Designing a minibinder against a Campylobacter sputorum effector binding subunit

The binder covers a largely helical surface of the transcription activator effector binding subunit from Campylobacter sputorum. Tryptophans and leucines give this surface hydrophobic patches, while asparagines, lysines and backbone groups offer hydrogen bonds.

The target sequence, which may be one domain of the protein: MRFVEILEEFEIYGFSAKTSNLDETKSPKIAPLWDKFLQNYDGKSEIYCTYSDYESDVNGEYIFCIGTKSQSSLNLKISKVNSGKYIVFDSKFNNGNDTLNTWKQIWSFFESSNLIRAYKTDFERYFDGNLEIYIGIK

The starting binder, 85 residues with four helices: MSLYLEIMKKPYEELTEEEKKFYKKTYEEAKELYEEYKDKFLSKENKEYVEKKLKAVKEGIDKGLRQRLGELHAVFLIIESALAQ

Every structure and every change in binding described here is computed rather than measured. Each trial is made from, and compared with, the parent sequence, meaning the best design so far. Substitutions are carried forward only when they come out ahead.

1. Problem: What does E80D do in the binder's fourth helix? Solution: It is predicted to be deleterious. Binder Glu80 lies against target Leu100 and Trp103 and hydrogen-bonds to the tryptophan, close to the like charge of target Glu124. Aspartate, one carbon shorter, keeps only the Leu100 contact, so insufficient reach is a likely cause. The bond from binder Tyr37 to target Lys104 also disappears.

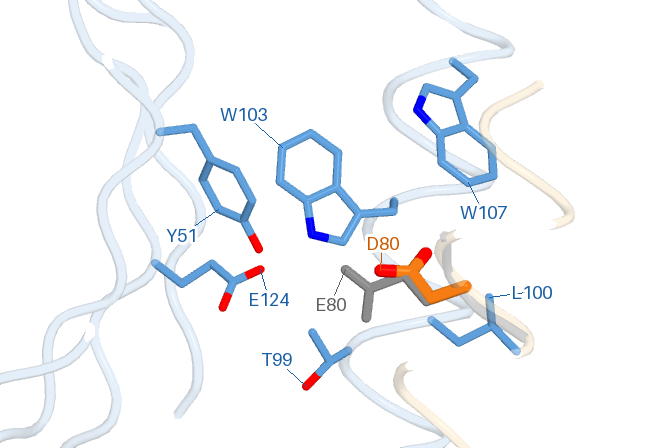
E80D is shown with the old side chain in gray, the new one in orange, and target residues including Leu100, Trp103 and Glu124 in blue. Each close-up shows one of several predicted models, with close polar atoms joined by dashes; the discussion ignores those that don't recur across predictions.

2. Problem: How does L42F/S43A fare in the loop after the binder's second helix? Solution: The pair is predicted to be neutral and is not kept. Neither leucine nor phenylalanine at position 42 engages the target consistently. Alanine removes the hydrogen bond from binder Ser43 to the backbone of target Thr25, which suggests that this bond contributes little.

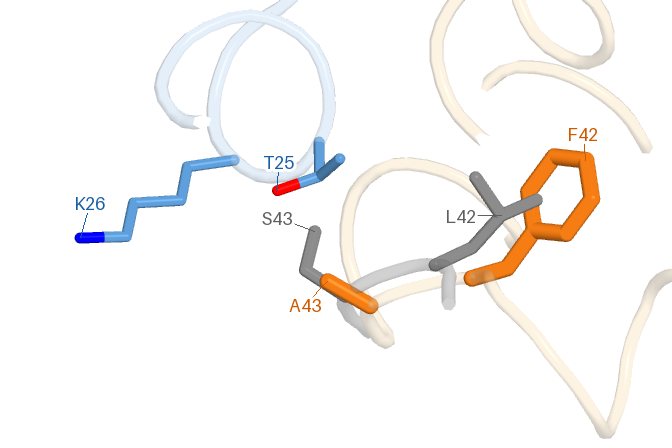
L42F/S43A is shown with target Thr25 and Lys26.

3. Problem: What follows from E29P in the binder's second helix? Solution: It comes out behind in the prediction. Binder Glu29 hydrogen-bonds to target Asn95, whereas proline makes no lasting contact. Proline also lacks the backbone hydrogen that a helix uses, and a distorted helix could explain why binder Tyr37 loses its bond to target Lys104.

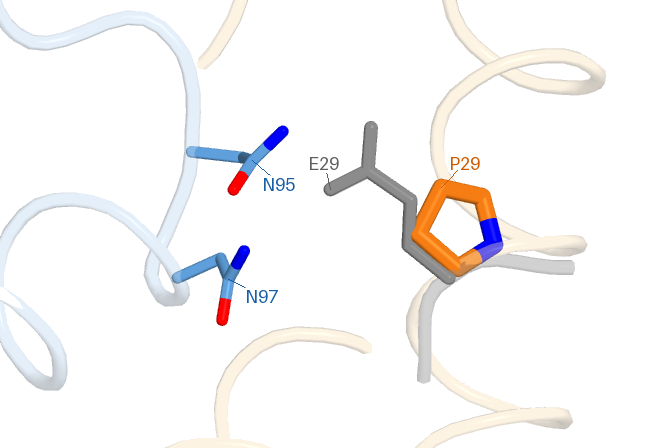
E29P is shown with target Asn95 and Asn97.

4. Problem: What does E29Y do at the same position? Solution: Tyrosine is predicted to be deleterious. The hydrogen bond gives way to glancing contact with target Asn95 and Asn97, while binder Leu33 and Leu83 lose touch with target Leu100 and Trp107, respectively. The large ring may disturb the surrounding fit.

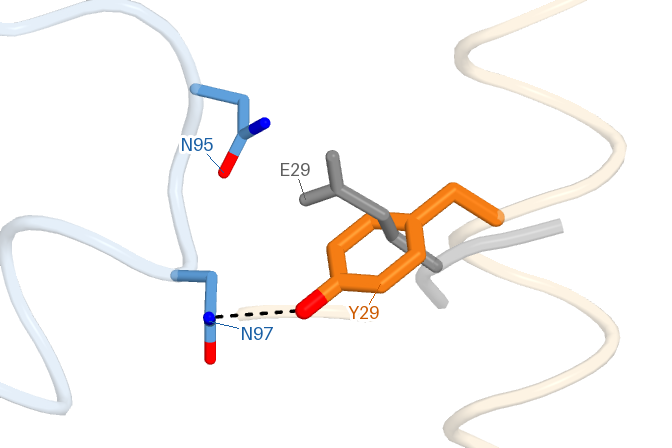
E29Y is shown with target Asn95 and Asn97.

5. Problem: How does F41H fare at the end of the binder's second helix? Solution: It comes out level in the prediction, and the parent sequence stands. Neither ring makes a persistent contact with the target, which probably explains why the added polarity matters little.

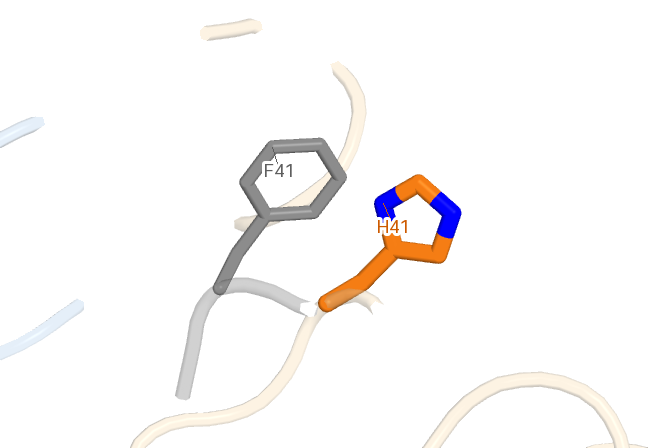
F41H is shown with no target residue near enough to draw.

6. Problem: What is the effect of E80Q in the binder's fourth helix? Solution: It is predicted to be beneficial and enters the parent sequence. Glutamine keeps glutamate's length and its contacts with target Leu100 and Trp103, though not the hydrogen bond to Trp103. Removing a negative charge beside target Glu124 plausibly outweighs that loss. Together with E80D, this suggests a preference for a neutral side chain with enough reach.

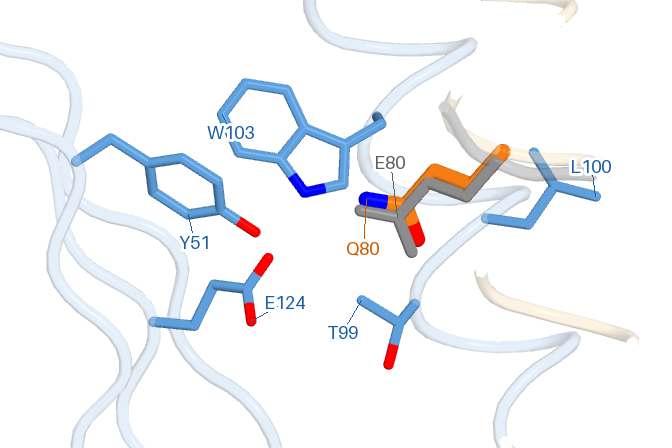
E80Q is shown with target Leu100, Trp103 and Glu124.

7. Problem: What happens with S43Q/F76G, in a binder loop and the fourth helix? Solution: The pair falls far behind in the prediction. In the parent sequence, Ser43 only grazes target Thr25, but Phe76 covers target Asn95, Gly96 and Asn97. The variant cannot be placed reliably on the target. Glycine removes the ring and tends to destabilize helices, making it the likelier cause, although the substitutions are not tested separately.

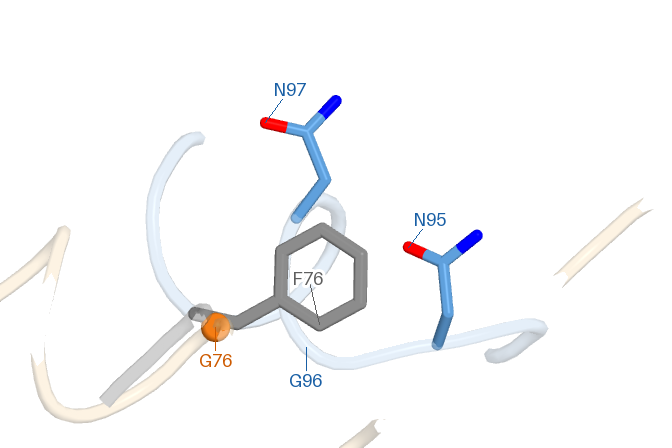
F76G is shown with target Asn95, Gly96 and Asn97.

8. Problem: How does H73V fare in the binder's fourth helix? Solution: It is predicted to be deleterious. Both histidine and valine touch target Trp34, so the contacts alone do not explain the result. A flat ring may suit the tryptophan better than a short, branched side chain does.

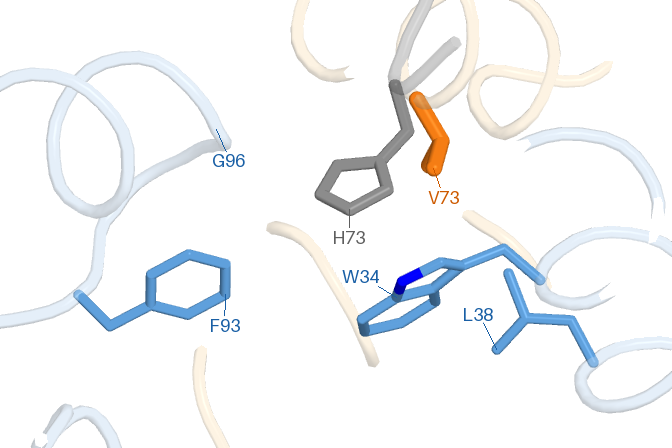
H73V is shown with target Trp34, Leu38 and Phe93.

9. Problem: What does E29I do in the binder's second helix? Solution: Isoleucine comes out ahead in the prediction and joins E80Q in the parent sequence. Binder Glu29, by now hydrogen-bonded to target Asn95 and Asn97, gives way to a side chain that merely brushes Asn95. Those bonds appear dispensable, but the contacts do not explain the gain. Isoleucine may avoid the cost of partly burying a charge without bringing proline's backbone strain or tyrosine's bulk.

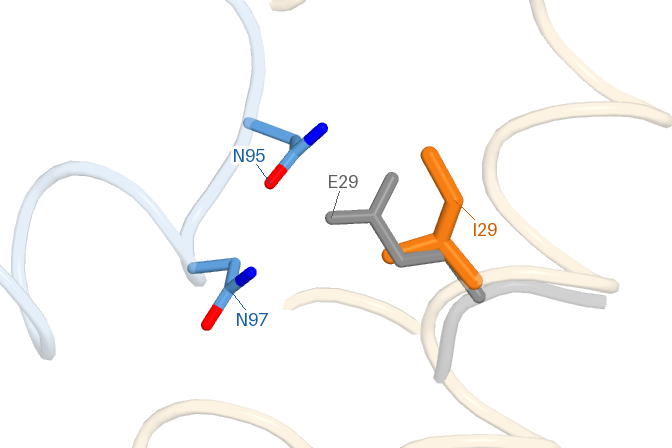
E29I is shown with target Asn95 and Asn97.

10. Problem: What follows from L77K in the binder's fourth helix? Solution: Lysine is predicted to be deleterious. Binder Leu77 nestles against target Ile30, Ala31 and Trp34, and lysine keeps only the last two. Placing a charged group in this hydrophobic patch probably carries a cost, because it must shed water.

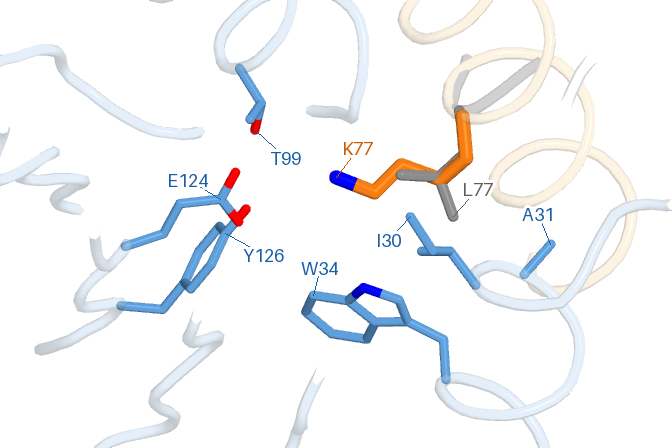
L77K is shown with target Ile30, Ala31, Trp34 and Glu124.

11. Problem: How does L77Y fare at that position? Solution: The prediction puts it far behind. Tyrosine retains contact with target Ile30 and Trp34, loses Ala31, and hydrogen-bonds to target Glu124 and Tyr126. The ring may be too large for the space that leucine fills, at a cost the new bonds cannot repay.

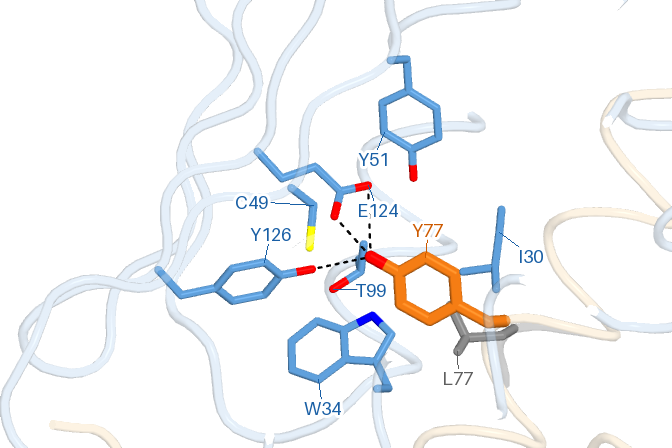
L77Y is shown with target Ile30, Trp34, Glu124 and Tyr126.

12. Problem: What is the effect of L33F/Y49F, in the binder's second and third helices? Solution: The pair is predicted to be strongly deleterious. Binder position 33 still meets target Leu100, and position 49 still meets target Pro28, so the contacts leave the drop unexplained. Added bulk at 33, the missing hydroxyl at 49, or both could be responsible.

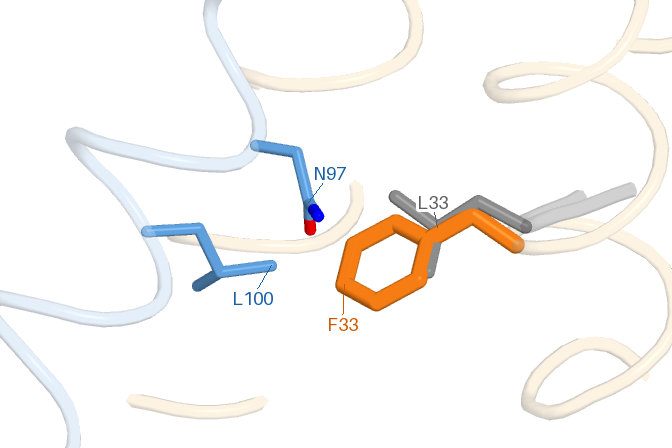
L33F is shown with target Asn97 and Leu100.

13. Problem: What happens with K9Y/H73Y, in the binder's first and fourth helices? Solution: It comes out behind in the prediction. Binder position 9 trades contact with target Tyr41, including a backbone hydrogen bond, for contact with target Gly43. Binder Tyr73 keeps target Trp34, reaches Phe93 and Gly96, and hydrogen-bonds to target Thr99 and Tyr126. Meanwhile binder Tyr37 loses its bond to target Lys104. The larger ring may shift the binder, but either substitution could carry the cost.

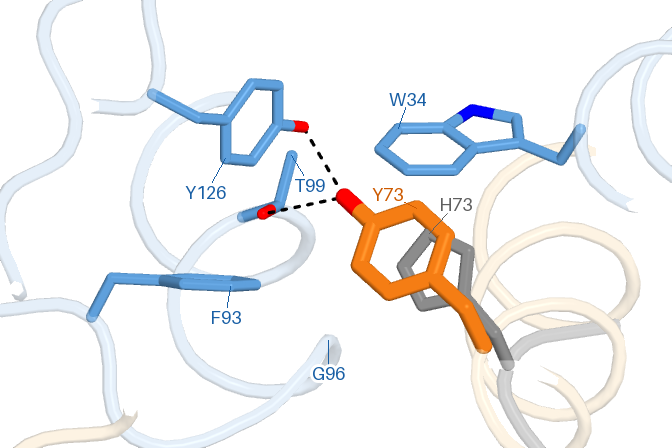
H73Y is shown with target Trp34, Phe93, Thr99 and Tyr126.

14. Problem: How does N46Q/L69P fare, in the binder's third and fourth helices? Solution: The pair is predicted to be strongly beneficial, and both enter the parent sequence. Binder Gln46 keeps asparagine's contact with target Thr25 and adds a hydrogen bond to the backbone of target Glu24, plausibly through its extra length. Nearby, binder Ser43 and Glu45 settle against target Thr25 and Lys26, respectively, although binder Leu77 loses target Ile30. Binder position 69 has no stable contact before or after, but proline could reshape the helix, so neither substitution earns the credit alone.

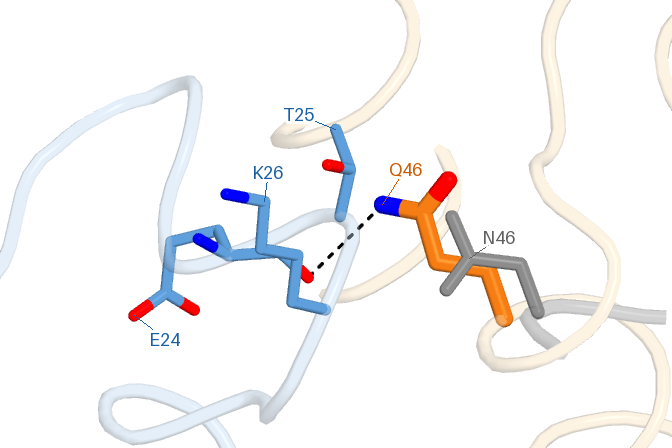
N46Q is shown with target Glu24, Thr25 and Lys26.

15. Problem: What does A74T/L77Y do in the binder's fourth helix? Solution: It comes out far behind in the prediction. Threonine rests against target Ala31, which binder Ala74 only skims. Binder Tyr77 gives up Ala31, keeps target Trp34, touches Ile30 and hydrogen-bonds to target Tyr51, while binder Thr26 and Phe76 lose target Asn95. Since L77Y fares as badly alone, crowding by tyrosine is a reasonable inference, and threonine's share is unknown.

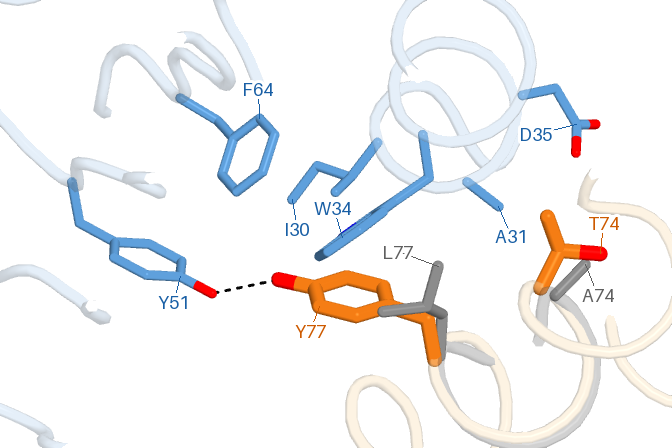
A74T/L77Y is shown with target Ile30, Ala31, Trp34 and Tyr51.

16. Problem: What follows from Y4K/I79R, in the binder's first and fourth helices? Solution: A strongly deleterious effect is predicted. In the parent sequence, Tyr4 lies along target Phe93, Asn94 and Asn95, and Ile79 lightly touches target Leu100. No dependable arrangement of the complex emerges for the variant. Losing the aromatic ring and bringing positive charges near hydrophobic residues could both contribute.

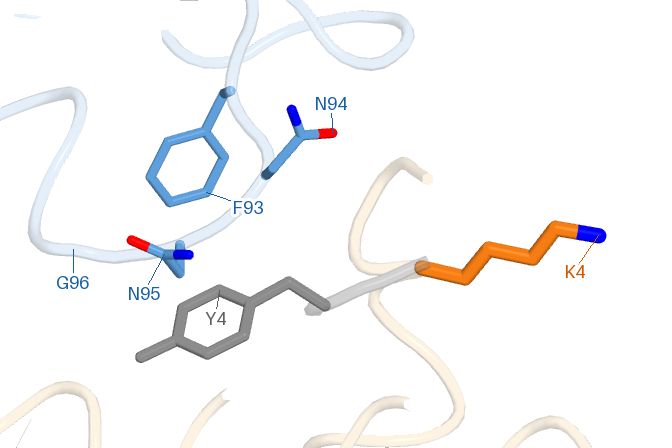
Y4K, laid onto the pose of the parent sequence, is shown with target Phe93, Asn94 and Asn95.

17. Problem: What is the effect of L33R/H73I, in the binder's second and fourth helices? Solution: This variant lands far behind in the prediction. Binder Leu33 is just within reach of target Asn97 and Leu100, whereas arginine leans on Asn97 alone. Isoleucine preserves the contact with target Trp34, but binder Phe76 loses target Asn95 and binder Leu83 loses target Leu100. Isoleucine may share valine's drawback at 73 and arginine may unsettle its neighbours, though their effects cannot be separated.

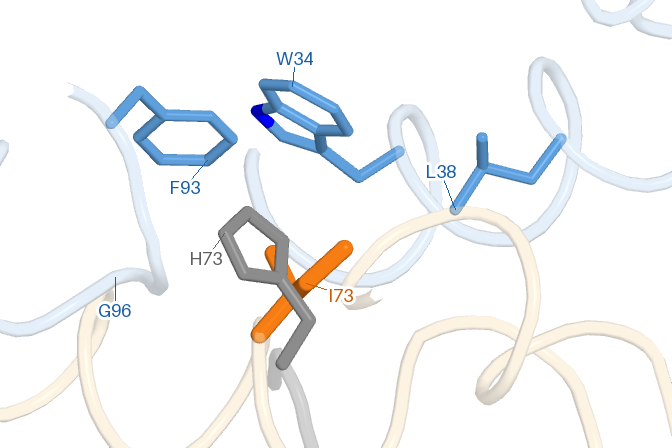
H73I is shown with target Trp34, Leu38 and Phe93.

18. Problem: How does Y37I fare in the binder's second helix? Solution: It is predicted to be deleterious. Binder Tyr37 hydrogen-bonds to target Lys104, while isoleucine, shorter and without a hydroxyl, finds no regular partner on the target. With no other contact changing, the lost bond is the simplest explanation.

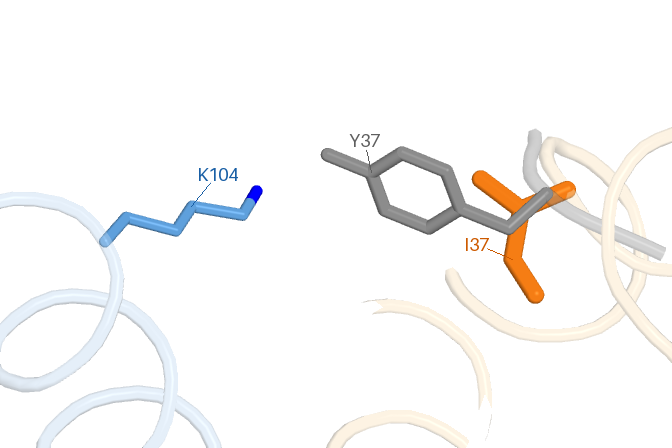
Y37I is shown with target Lys104.

19. Problem: What happens with F22W/F76M, in the binder's second and fourth helices? Solution: The prediction places the pair far behind. In the parent sequence, Phe22 has marginal contact with target Asn94, and Phe76 spans target Asn95, Gly96 and Asn97. The variant's placement is too uncertain to assign contacts. Flexible methionine may be a poor substitute for a flat ring over this stretch, though the larger tryptophan could also interfere.

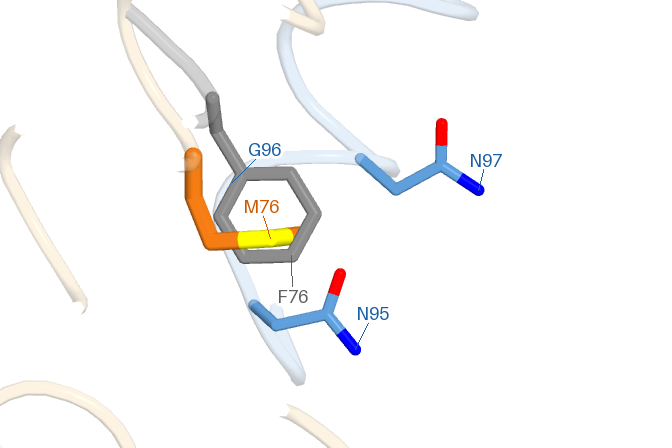
F76M, laid onto the pose of the parent sequence, is shown with target Asn95, Gly96 and Asn97.

The best design overall carries E29I/N46Q/L69P/E80Q and comes out far ahead of the starting binder in the prediction.

Its sequence: MSLYLEIMKKPYEELTEEEKKFYKKTYEIAKELYEEYKDKFLSKEQKEYVEKKLKAVKEGIDKGLRQRPGELHAVFLIIQSALAQ

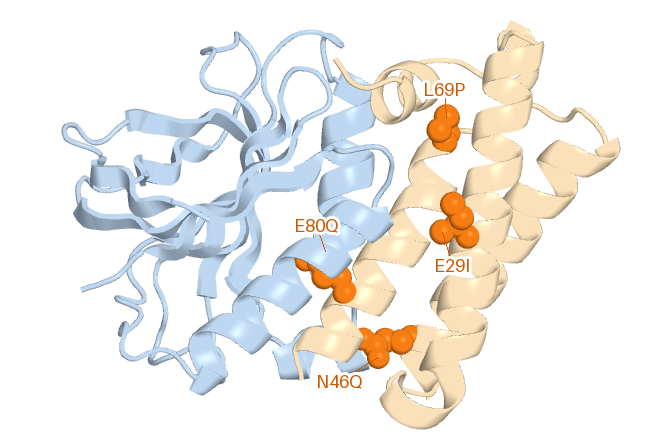
The whole final complex is shown with the target in pale blue, the binder in pale orange, and the side chains changed by E29I/N46Q/L69P/E80Q as orange spheres.

The predictions favor a binder whose fourth helix carries the center of the interface. That means histidine at 73 beside target Trp34, leucine at 77 against target Ala31 and Trp34, and neutral glutamine at 80 reaching target Leu100 and Trp103. Aromatic rings at binder positions 4 and 76 appear to suit the target stretch from Phe93 to Asn97, and leucine seems preferable to larger residues at binder position 33, although that evidence comes only from paired substitutions.

Around this center, the predictions favor binder Tyr37 bonded to target Lys104, isoleucine at binder position 29, and binder Gln46, introduced together with Pro69, reaching the backbone of target Glu24. They disfavor an acidic residue at binder position 80, lysine or tyrosine at 77, a small branched residue at 73, and proline or tyrosine at 29. On this surface, suitable size and charge appear to matter more for predicted binding than simply adding hydrogen bonds.